Client: The target is a ketoreductase (KR) domain-containing protein from Hericium alpestre.

Target sequence: MGVLFSFLTPTYYRESFPPAPEWTPNNMPDLSGKVVIVTGGNSGIGREAVKCLLKKNAKVYIASRSEERIRRAINELRDETGREALSLQLDLSDLRSVRRAAQEFTSKEPKLDILINNG

Starting antibody Fv: VH: EVQLVESGGALVQPGRSLRLSCAASGFTPDFPTMHWVRQAPGKGLEWVSGILVDSGLTGYADSVKGRFTISRDNAKNSLYLQVNSLRAEDTALYYCVKEVLLLPPNPSPDDQPYYWGQGTLVTVSS VL: DIVMTQFPLSLPVTPGEPASISCRSSQSLLNDLGNNQLDWYLQKPGQSPQLLIYLASNRLSGVPDRFSGSGSGTDFTLKISRVEAEDVGVYYCMQFDHWLTFGQGTRLEIK

Structure prediction before any mutation:
């Protein structure tokens, strides 16, 4: 039983799930009850994606190498949106880190609805 | 539905080369690792090589280093193993294996951490 | 390059009796979440390997409760409380802390 959206998503949208290129802040649907991981979500385009997702009530994990930078992004985004993202330490070049992050996430969440790969 | 289909196995002479392929379908767009695992006739399972998709990090068993090269085509969702300088001891059924990193809590039999293909047979004989 | 050592390699068992298979890793498989990066597989004759126990001690749903896994760090044990004829096959421990490494396999046979 995989993630519900995985077999419905066209393969040409490898960065996001569902297709992120058709969303803008103005037309993004309400995401209450959705669980999202954003790799590289502490800065740049990833951070802006997290901000939009938080405003739409998603439960958002910021996944990147530096726990300190994730914490800073969480604090800044809380100040900007009134909502808190969650931390998931992840180094995509480190096999042990990838497996550990998956185990940590599955201990906390029953599902993953959207994965945005910005790392 | 998850599927892994291997191909490219053949009967070849020592010193020759083959390219093994694995077509994957039905997997989520997560950060998968993929592997080749082989089993010689009457022998145990032996990990051969793996690839971490996002970084391109690869690994090889000592028995194949310098002779085998793993690669992946993300657009085709395919895994390859270039097997060069083949020896008699490389004779085996070669499995494609896909790791699934994100399992639900209390996984069912359908929630496997590794999916195995049916294998493709390489026979190295003079 | 984590070495997995499995014993015994051959295990003839009378039906209804217990069986125990040991697996030793050259280094600890325990991570900082308290999870051991070790799985147990059964390969029945003519089939691909199938998962029995994940993270050392968690039985996959649908696996009979006569199977149990225990151990931590470097030493792990798979136990079958009462062996049945359908349990025949080769049992493997597999580490996944760094790439993958299999034990040599334990061939369980009815004697």
């Amino acid at each position: 039983m995989g993630v519900l959206f995985s077999f419905l998503t066209p393969t040409y949208y490898r960065e996001s799930f569902p297709p992120a290129p058709e969303w803008t802040p103005n037309n993004m649907p309400d995401l209450s009850g959705k669980v999202v991981i954003v790799t590289g979500g502490n800065s740049g385009i990833g951070r802006e994606a997290v901000k939009c997702l938080l405003k739409k009530n998603a439960k958002v994990y910021i996944a990147s190498r530096s726990e300190e930078r994730i914490r800073r992004a969480i604090n800044e985004l809380r100040d900007e949106t009134g909502r808190e993202a969650l931390s998931l330490q992840l180094d995509l070049s480190d096999l042990r880190s990838v497996r550990r992050a998956a185990q940590e996430f599955t201990s906390k969440e029953p599902k993953l609805d959207i994965l945005i790969n910005n790392g | 539905e998850v599927q892994l289909v291997e191909s490219g196995g053949a009967l070849v002479q020592p010193g020759r080369s083959l390219r093994l392929s694995c077509a994957a379908s039905g997997f989520t767009p997560d950060f998968p690792t993929m592997h080749w695992v082989r089993q010689a006739p009457g022998k145990g399972l032996e990990w051969v090589s793996g690839i971490l998709v996002d970084s391109g990090l690869t690994g090889y068993a000592d028995s194949v280093k310098g002779r085998f090269t793993i690669s992946r085509d993300n657009a085709k969702n395919s895994l390859y193993l270039q097997v060069n300088s083949l020896r008699a001891e490389d004779t085996a059924l070669y499995y494609c294996v896909k790791e699934v990193l994100l399992l639900p809590p209390n996984p069912s039999p359908d929630d496997q951490p590794y999916y195995w293909g049916q294998g493709t047979l390489v026979t190295v004989s003079s | 390059d984590i070495v997995m050592t499995q014993f015994p390699l051959s295990l003839p068992v009378t039906p209804g009796e217990p069986a125990s298979i040991s697996c030793r890793s050259s280094q600890s498989l325990l991570n900082d979440l308290g999870n051991n990066q070790l799985d147990w597989y059964l390969q029945k004759p003519g089939q691909s390997p199938q998962l029995l126990i994940y993270l050392a001690s968690n039985r996959l749903s649908g696996v009979p409760d006569r199977f149990s896994g225990s151990g931590s760090g470097t030493d792990f044990t798979l136990k079958i409380s009462r062996v049945e004829a359908e349990d025949v096959g080769v049992y493997y421990c597999m580490q996944f802390d760094h790439w993958l490494t299999f034990g040599q396999g334990t061939r369980l046979e009815i004697k």

Consultant: None of these binders has been made or assayed, so every structure and binding effect here is a prediction.

Client: Numbering sequentially along each chain, what does heavy P104R do?

Consultant: Heavy Pro104, in CDR-H3, has no stable contact with the target. The mutant is predicted to bind more tightly and becomes the reference, the design that further mutations build on. The arginine only grazes target Pro110, but the antibody shifts. Heavy Pro29 meets target Leu112, while heavy Asp54 and Ser55 trade their old packing for hydrogen bonds to target Asn117 and the Leu92 backbone, respectively. The benefit may come from this repositioning.

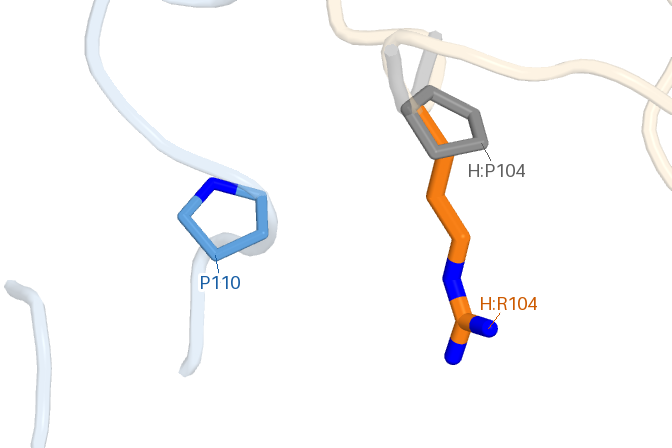
Heavy P104R near target Pro110, with the old side chain gray, the new one orange and the target blue. Dashes in these pictures mark polar contacts in a single prediction; only those that persist from model to model count as bonds in the text.

Client: What about light N35Q?

Consultant: Light Asn35, in CDR-L1, hydrogen bonds to target Gln103. This mutant is predicted to bind more weakly, so asparagine stays. Glutamine loses the bond and hardly touches that residue, perhaps because its extra carbon leaves the polar amide poorly placed.

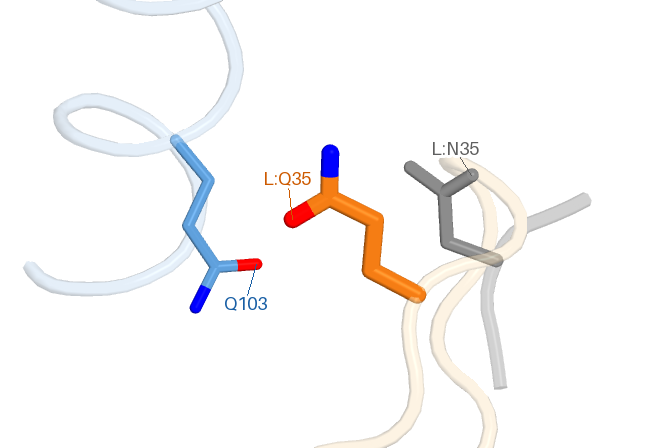
Light N35Q beside target Gln103.

Client: And heavy F31L?

Consultant: Heavy Phe31, in CDR-H1, lies against a largely hydrophobic patch that includes target Thr39, Leu90, Leu92, Val98 and Leu115. Predicted binding is about the same, and the reference stands. The smaller leucine keeps only target Leu92. New packing elsewhere, such as heavy Leu101 on target Ala102, may compensate.

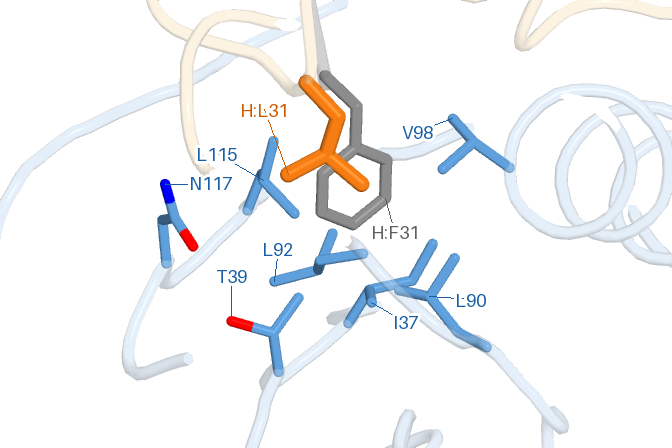
Heavy F31L among target Ile37, Thr39, Leu90, Leu92, Val98, Leu115 and Asn117.

Client: How does heavy L103I fare?

Consultant: Heavy Leu103, in CDR-H3, just brushes target Thr106. The mutant is predicted to bind about as well and is not kept. Isoleucine makes the same glancing contact, so branching probably matters little here.

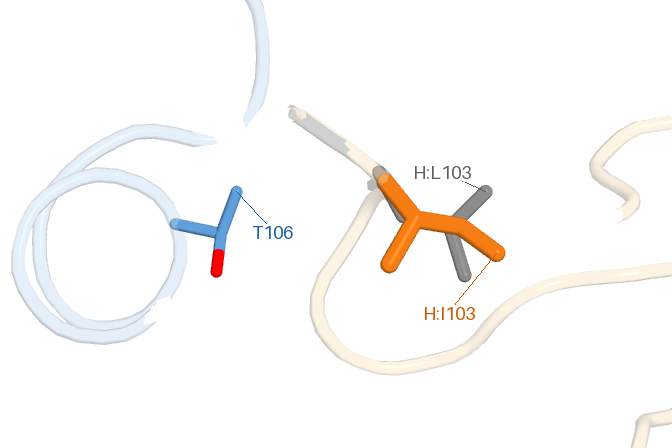
Heavy L103I next to target Thr106.

Client: What happens with heavy G26W?

Consultant: Heavy Gly26, in CDR-H1, makes no lasting target contact. Expected binding is essentially unchanged, so glycine remains. Even tryptophan finds no partner, which suggests the position is too remote for added bulk to help.

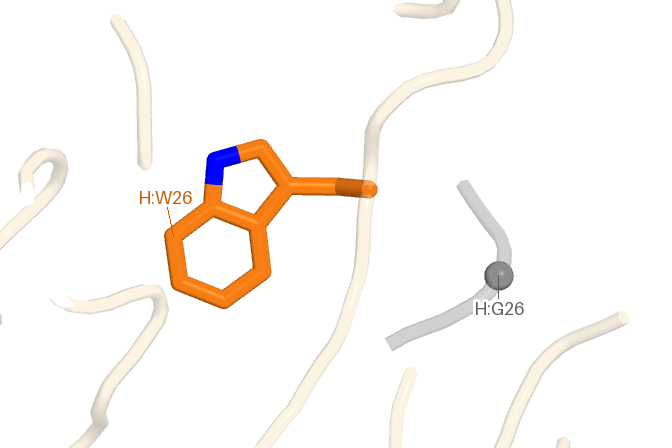
Heavy G26W, with the old binder laid onto the new pose and no target residue close enough to draw.

Client: And light D97Q?

Consultant: Light Asp97, in CDR-L3, forms a salt bridge with target Arg96. The mutant is predicted to bind far worse and is dropped. Glutamine rests against the arginine but cannot pair with its charge. The antibody also shifts: despite some new CDR-H2 packing, heavy Phe31 loses target Thr39 and Leu115, and heavy Leu101 loses target Arg99. The salt bridge plausibly helps hold the whole arrangement in place.

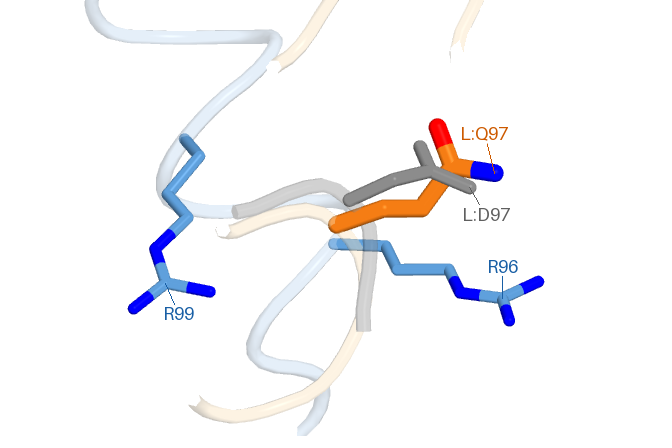
Light D97Q with target Arg96 and Arg99.

Client: What does heavy L57M do?

Consultant: Heavy Leu57, in CDR-H2, lightly touches target Ser93 and Leu95. Predicted binding stays level with the reference, which is retained. Flexible methionine settles against target Leu95, but heavy Pro29 and Leu102 lose target Tyr12 and Phe105, respectively, possibly cancelling any gain.

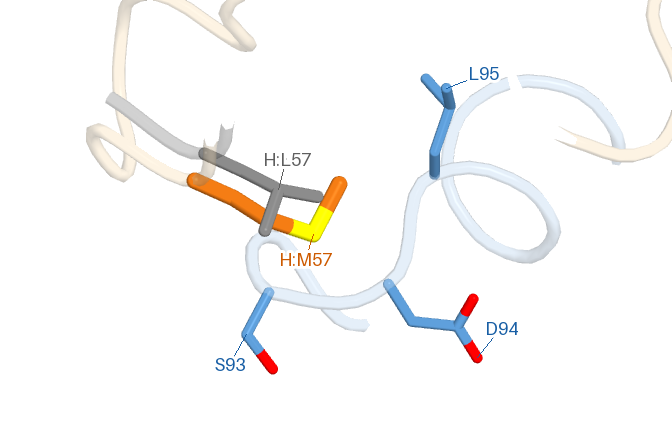
Heavy L57M alongside target Ser93, Asp94 and Leu95.

Client: How about heavy T33V?

Consultant: Heavy Thr33, in CDR-H1, makes only faint contact with target Leu95. This mutant is predicted to bind better and becomes the reference, with heavy P104R still in place. Valine's contact is just as faint, though heavy Leu101 gains packing on target Ala102. Swapping a hydroxyl for a methyl may suit the nonpolar surroundings, but the contacts alone do not settle the reason.

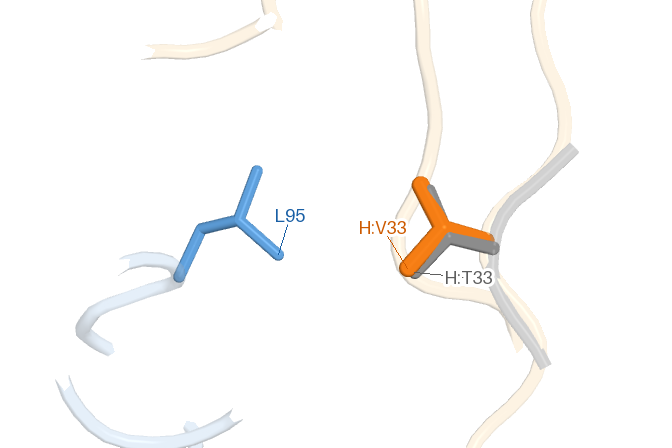
Heavy T33V near target Leu95.

Client: And light F96N?

Consultant: Light Phe96, in CDR-L3, lies against target Arg99 and makes a backbone hydrogen bond with it. The mutant is predicted to bind similarly and is set aside. Asparagine loses the packing but preserves the bond, suggesting that the backbone matters more than the ring.

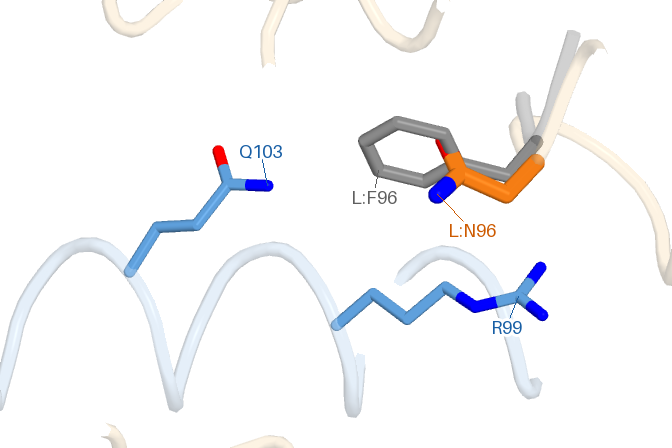
Light F96N with target Arg99 and Gln103.

Client: What comes of heavy D111I?

Consultant: Heavy Asp111, in CDR-H3, has no consistent partner on the target. Modelled binding hardly moves, so aspartate stays. Isoleucine has no partner either, which probably explains why removing the charge matters so little.

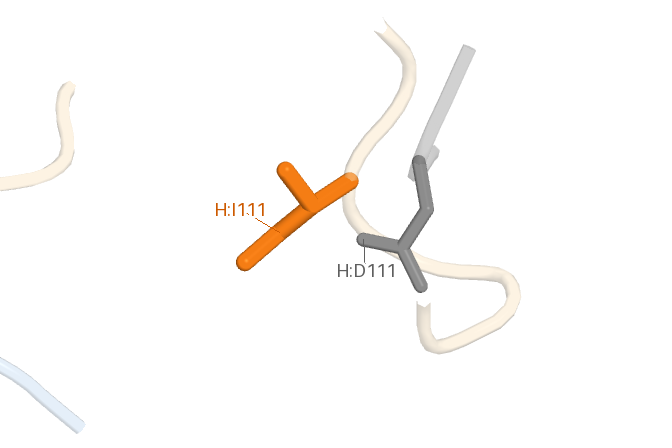
Heavy D111I, with no target residue near enough to show.

Client: What about light N35I?

Consultant: In the reference, light Asn35 still hydrogen bonds to target Gln103. The mutant is predicted to bind about equally well and is not adopted. Isoleucine packs against that glutamine instead. Both replacements here lose the bond, so that loss alone cannot explain light N35Q. Isoleucine may make up for it with packing that glutamine fails to supply.

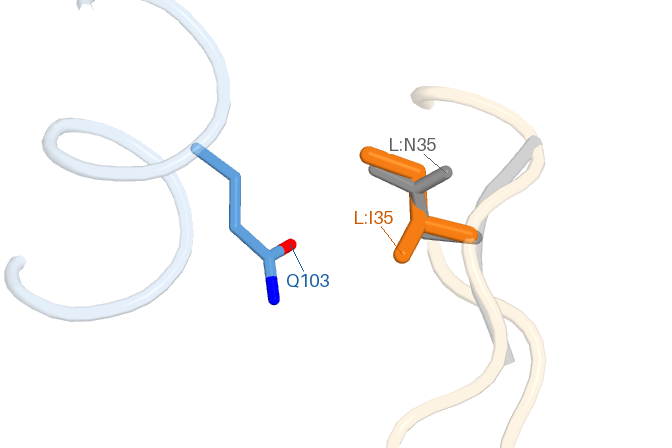
Light N35I beside target Gln103.

Client: And light D97E?

Consultant: This replaces the light aspartate that pairs with target Arg96. Predicted binding is comparable, and the reference stands. Glutamate keeps the salt bridge and adds packing on the arginine. Since the similarly sized glutamine fares so badly, negative charge appears more important here than length.

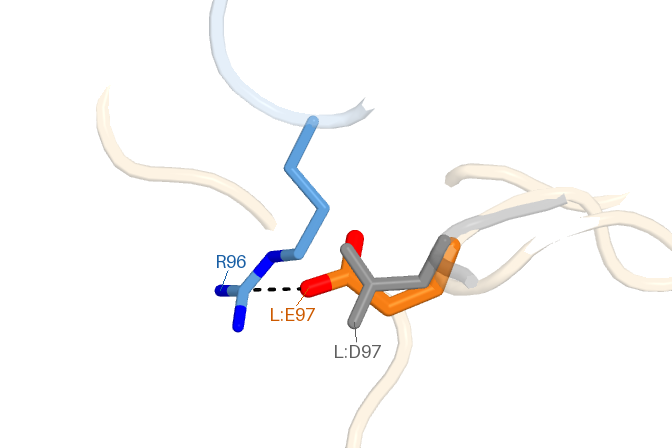
Light D97E next to target Arg96.

Client: How does light Q37L fare?

Consultant: Light Gln37, in CDR-L1, also hydrogen bonds to target Gln103. There is little change in predicted binding, so glutamine remains. Leucine only skims the target residue, while light Asn35 gains packing against it. With other polar partners nearby, this one bond seems dispensable.

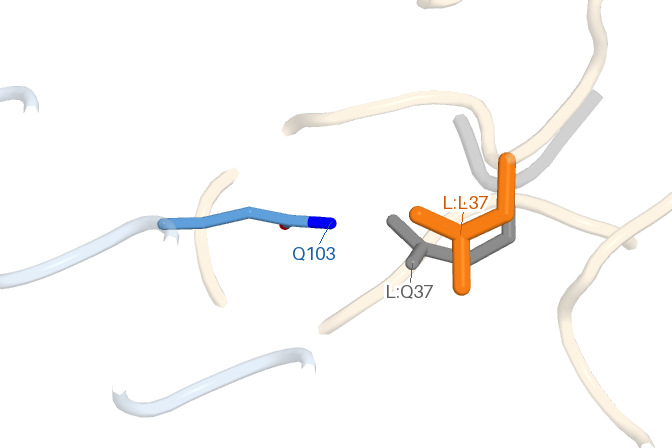
Light Q37L near target Gln103.

Client: What happens with heavy P29L?

Consultant: Heavy Pro29, in CDR-H1, rests on target Tyr12 and Leu112. The mutant is predicted to bind much like the reference and is not carried forward. Leucine contacts target Leu112 and Asp113 as the pose shifts. Heavy Val33 gains packing while heavy Phe31, Leu52 and Ser55 each lose some, apparently an even trade.

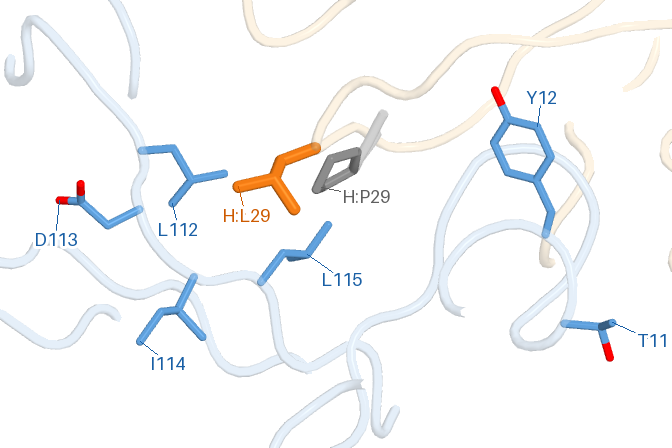
Heavy P29L among target Thr11, Tyr12 and Leu112 through Leu115.

Client: And light L33K?

Consultant: Light Leu33, in CDR-L1, lies across target Arg100, Gln103 and Glu104 on a helix. The mutant is predicted to bind far more weakly, so leucine stays. Lysine keeps only target Arg100, and light Asn35 loses its hydrogen bond to target Gln103. Leucine probably covers the carbon stems of these polar side chains, whereas lysine covers less and brings a positive charge near the arginine.

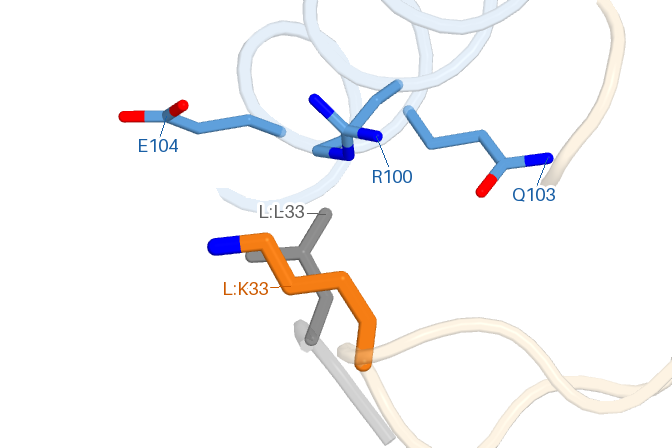
Light L33K with target Arg100, Gln103 and Glu104.

Client: What does light D32G do?

Consultant: Light Asp32, in CDR-L1, packs against target Arg100 and forms a salt bridge with it. Predicted binding is about the same, and the reference is retained. Glycine makes no lasting contact, so the contacts do not explain this tolerance. Perhaps the bridge gains little over leaving both charges in water.

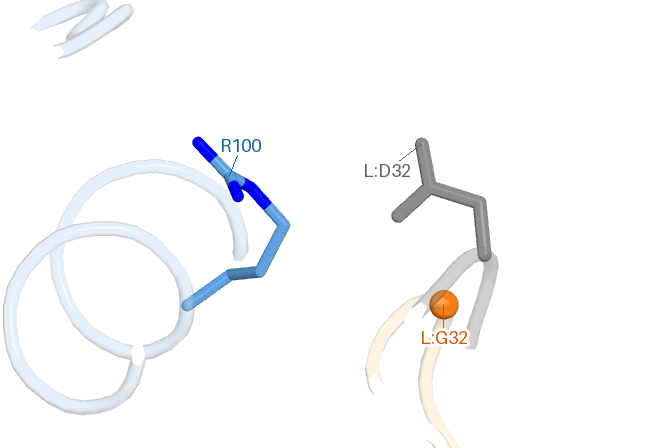
Light D32G beside target Arg100.

Client: Which design comes out best overall?

Consultant: The one carrying heavy P104R and heavy T33V, with the light chain unchanged. It is predicted to bind far better than the starting antibody, and its interface is modelled with confidence.

Final sequence: VH: EVQLVESGGALVQPGRSLRLSCAASGFTPDFPVMHWVRQAPGKGLEWVSGILVDSGLTGYADSVKGRFTISRDNAKNSLYLQVNSLRAEDTALYYCVKEVLLLRPNPSPDDQPYYWGQGTLVTVSS VL: DIVMTQFPLSLPVTPGEPASISCRSSQSLLNDLGNNQLDWYLQKPGQSPQLLIYLASNRLSGVPDRFSGSGSGTDFTLKISRVEAEDVGVYYCMQFDHWLTFGQGTRLEIK

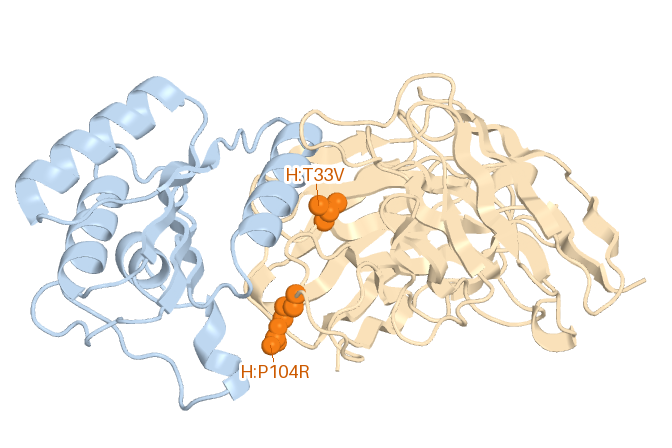
The whole final complex, with the target pale blue, the binder pale orange and the side chains from heavy P104R and T33V as orange spheres.

Client: So what does this target want from a binder?

Consultant: Along the target helix from Leu95 to Thr106, the predictions favor an acidic side chain at light 97 facing target Arg96, and leucine at light 33 across target Arg100, Gln103 and Glu104. Light 35 accepts hydrogen bonding by asparagine or packing by isoleucine. Heavy Glu99 and light Trp99 also engage target Arg99, though no mutant tests their importance.

On the heavy chain, they favor valine at 33 and arginine at 104, both possibly acting indirectly. Heavy Phe31, Leu101 and Leu102 cover nonpolar target surface, and leucine is tolerated at heavy 31.

They disfavor glutamine at light 97 or 35 and lysine at light 33, and show no benefit from adding hydrophobic bulk away from the target. The side chains at light 32, 37 and 96 each tolerate the replacement tried, although those mutations may not be harmless in combination.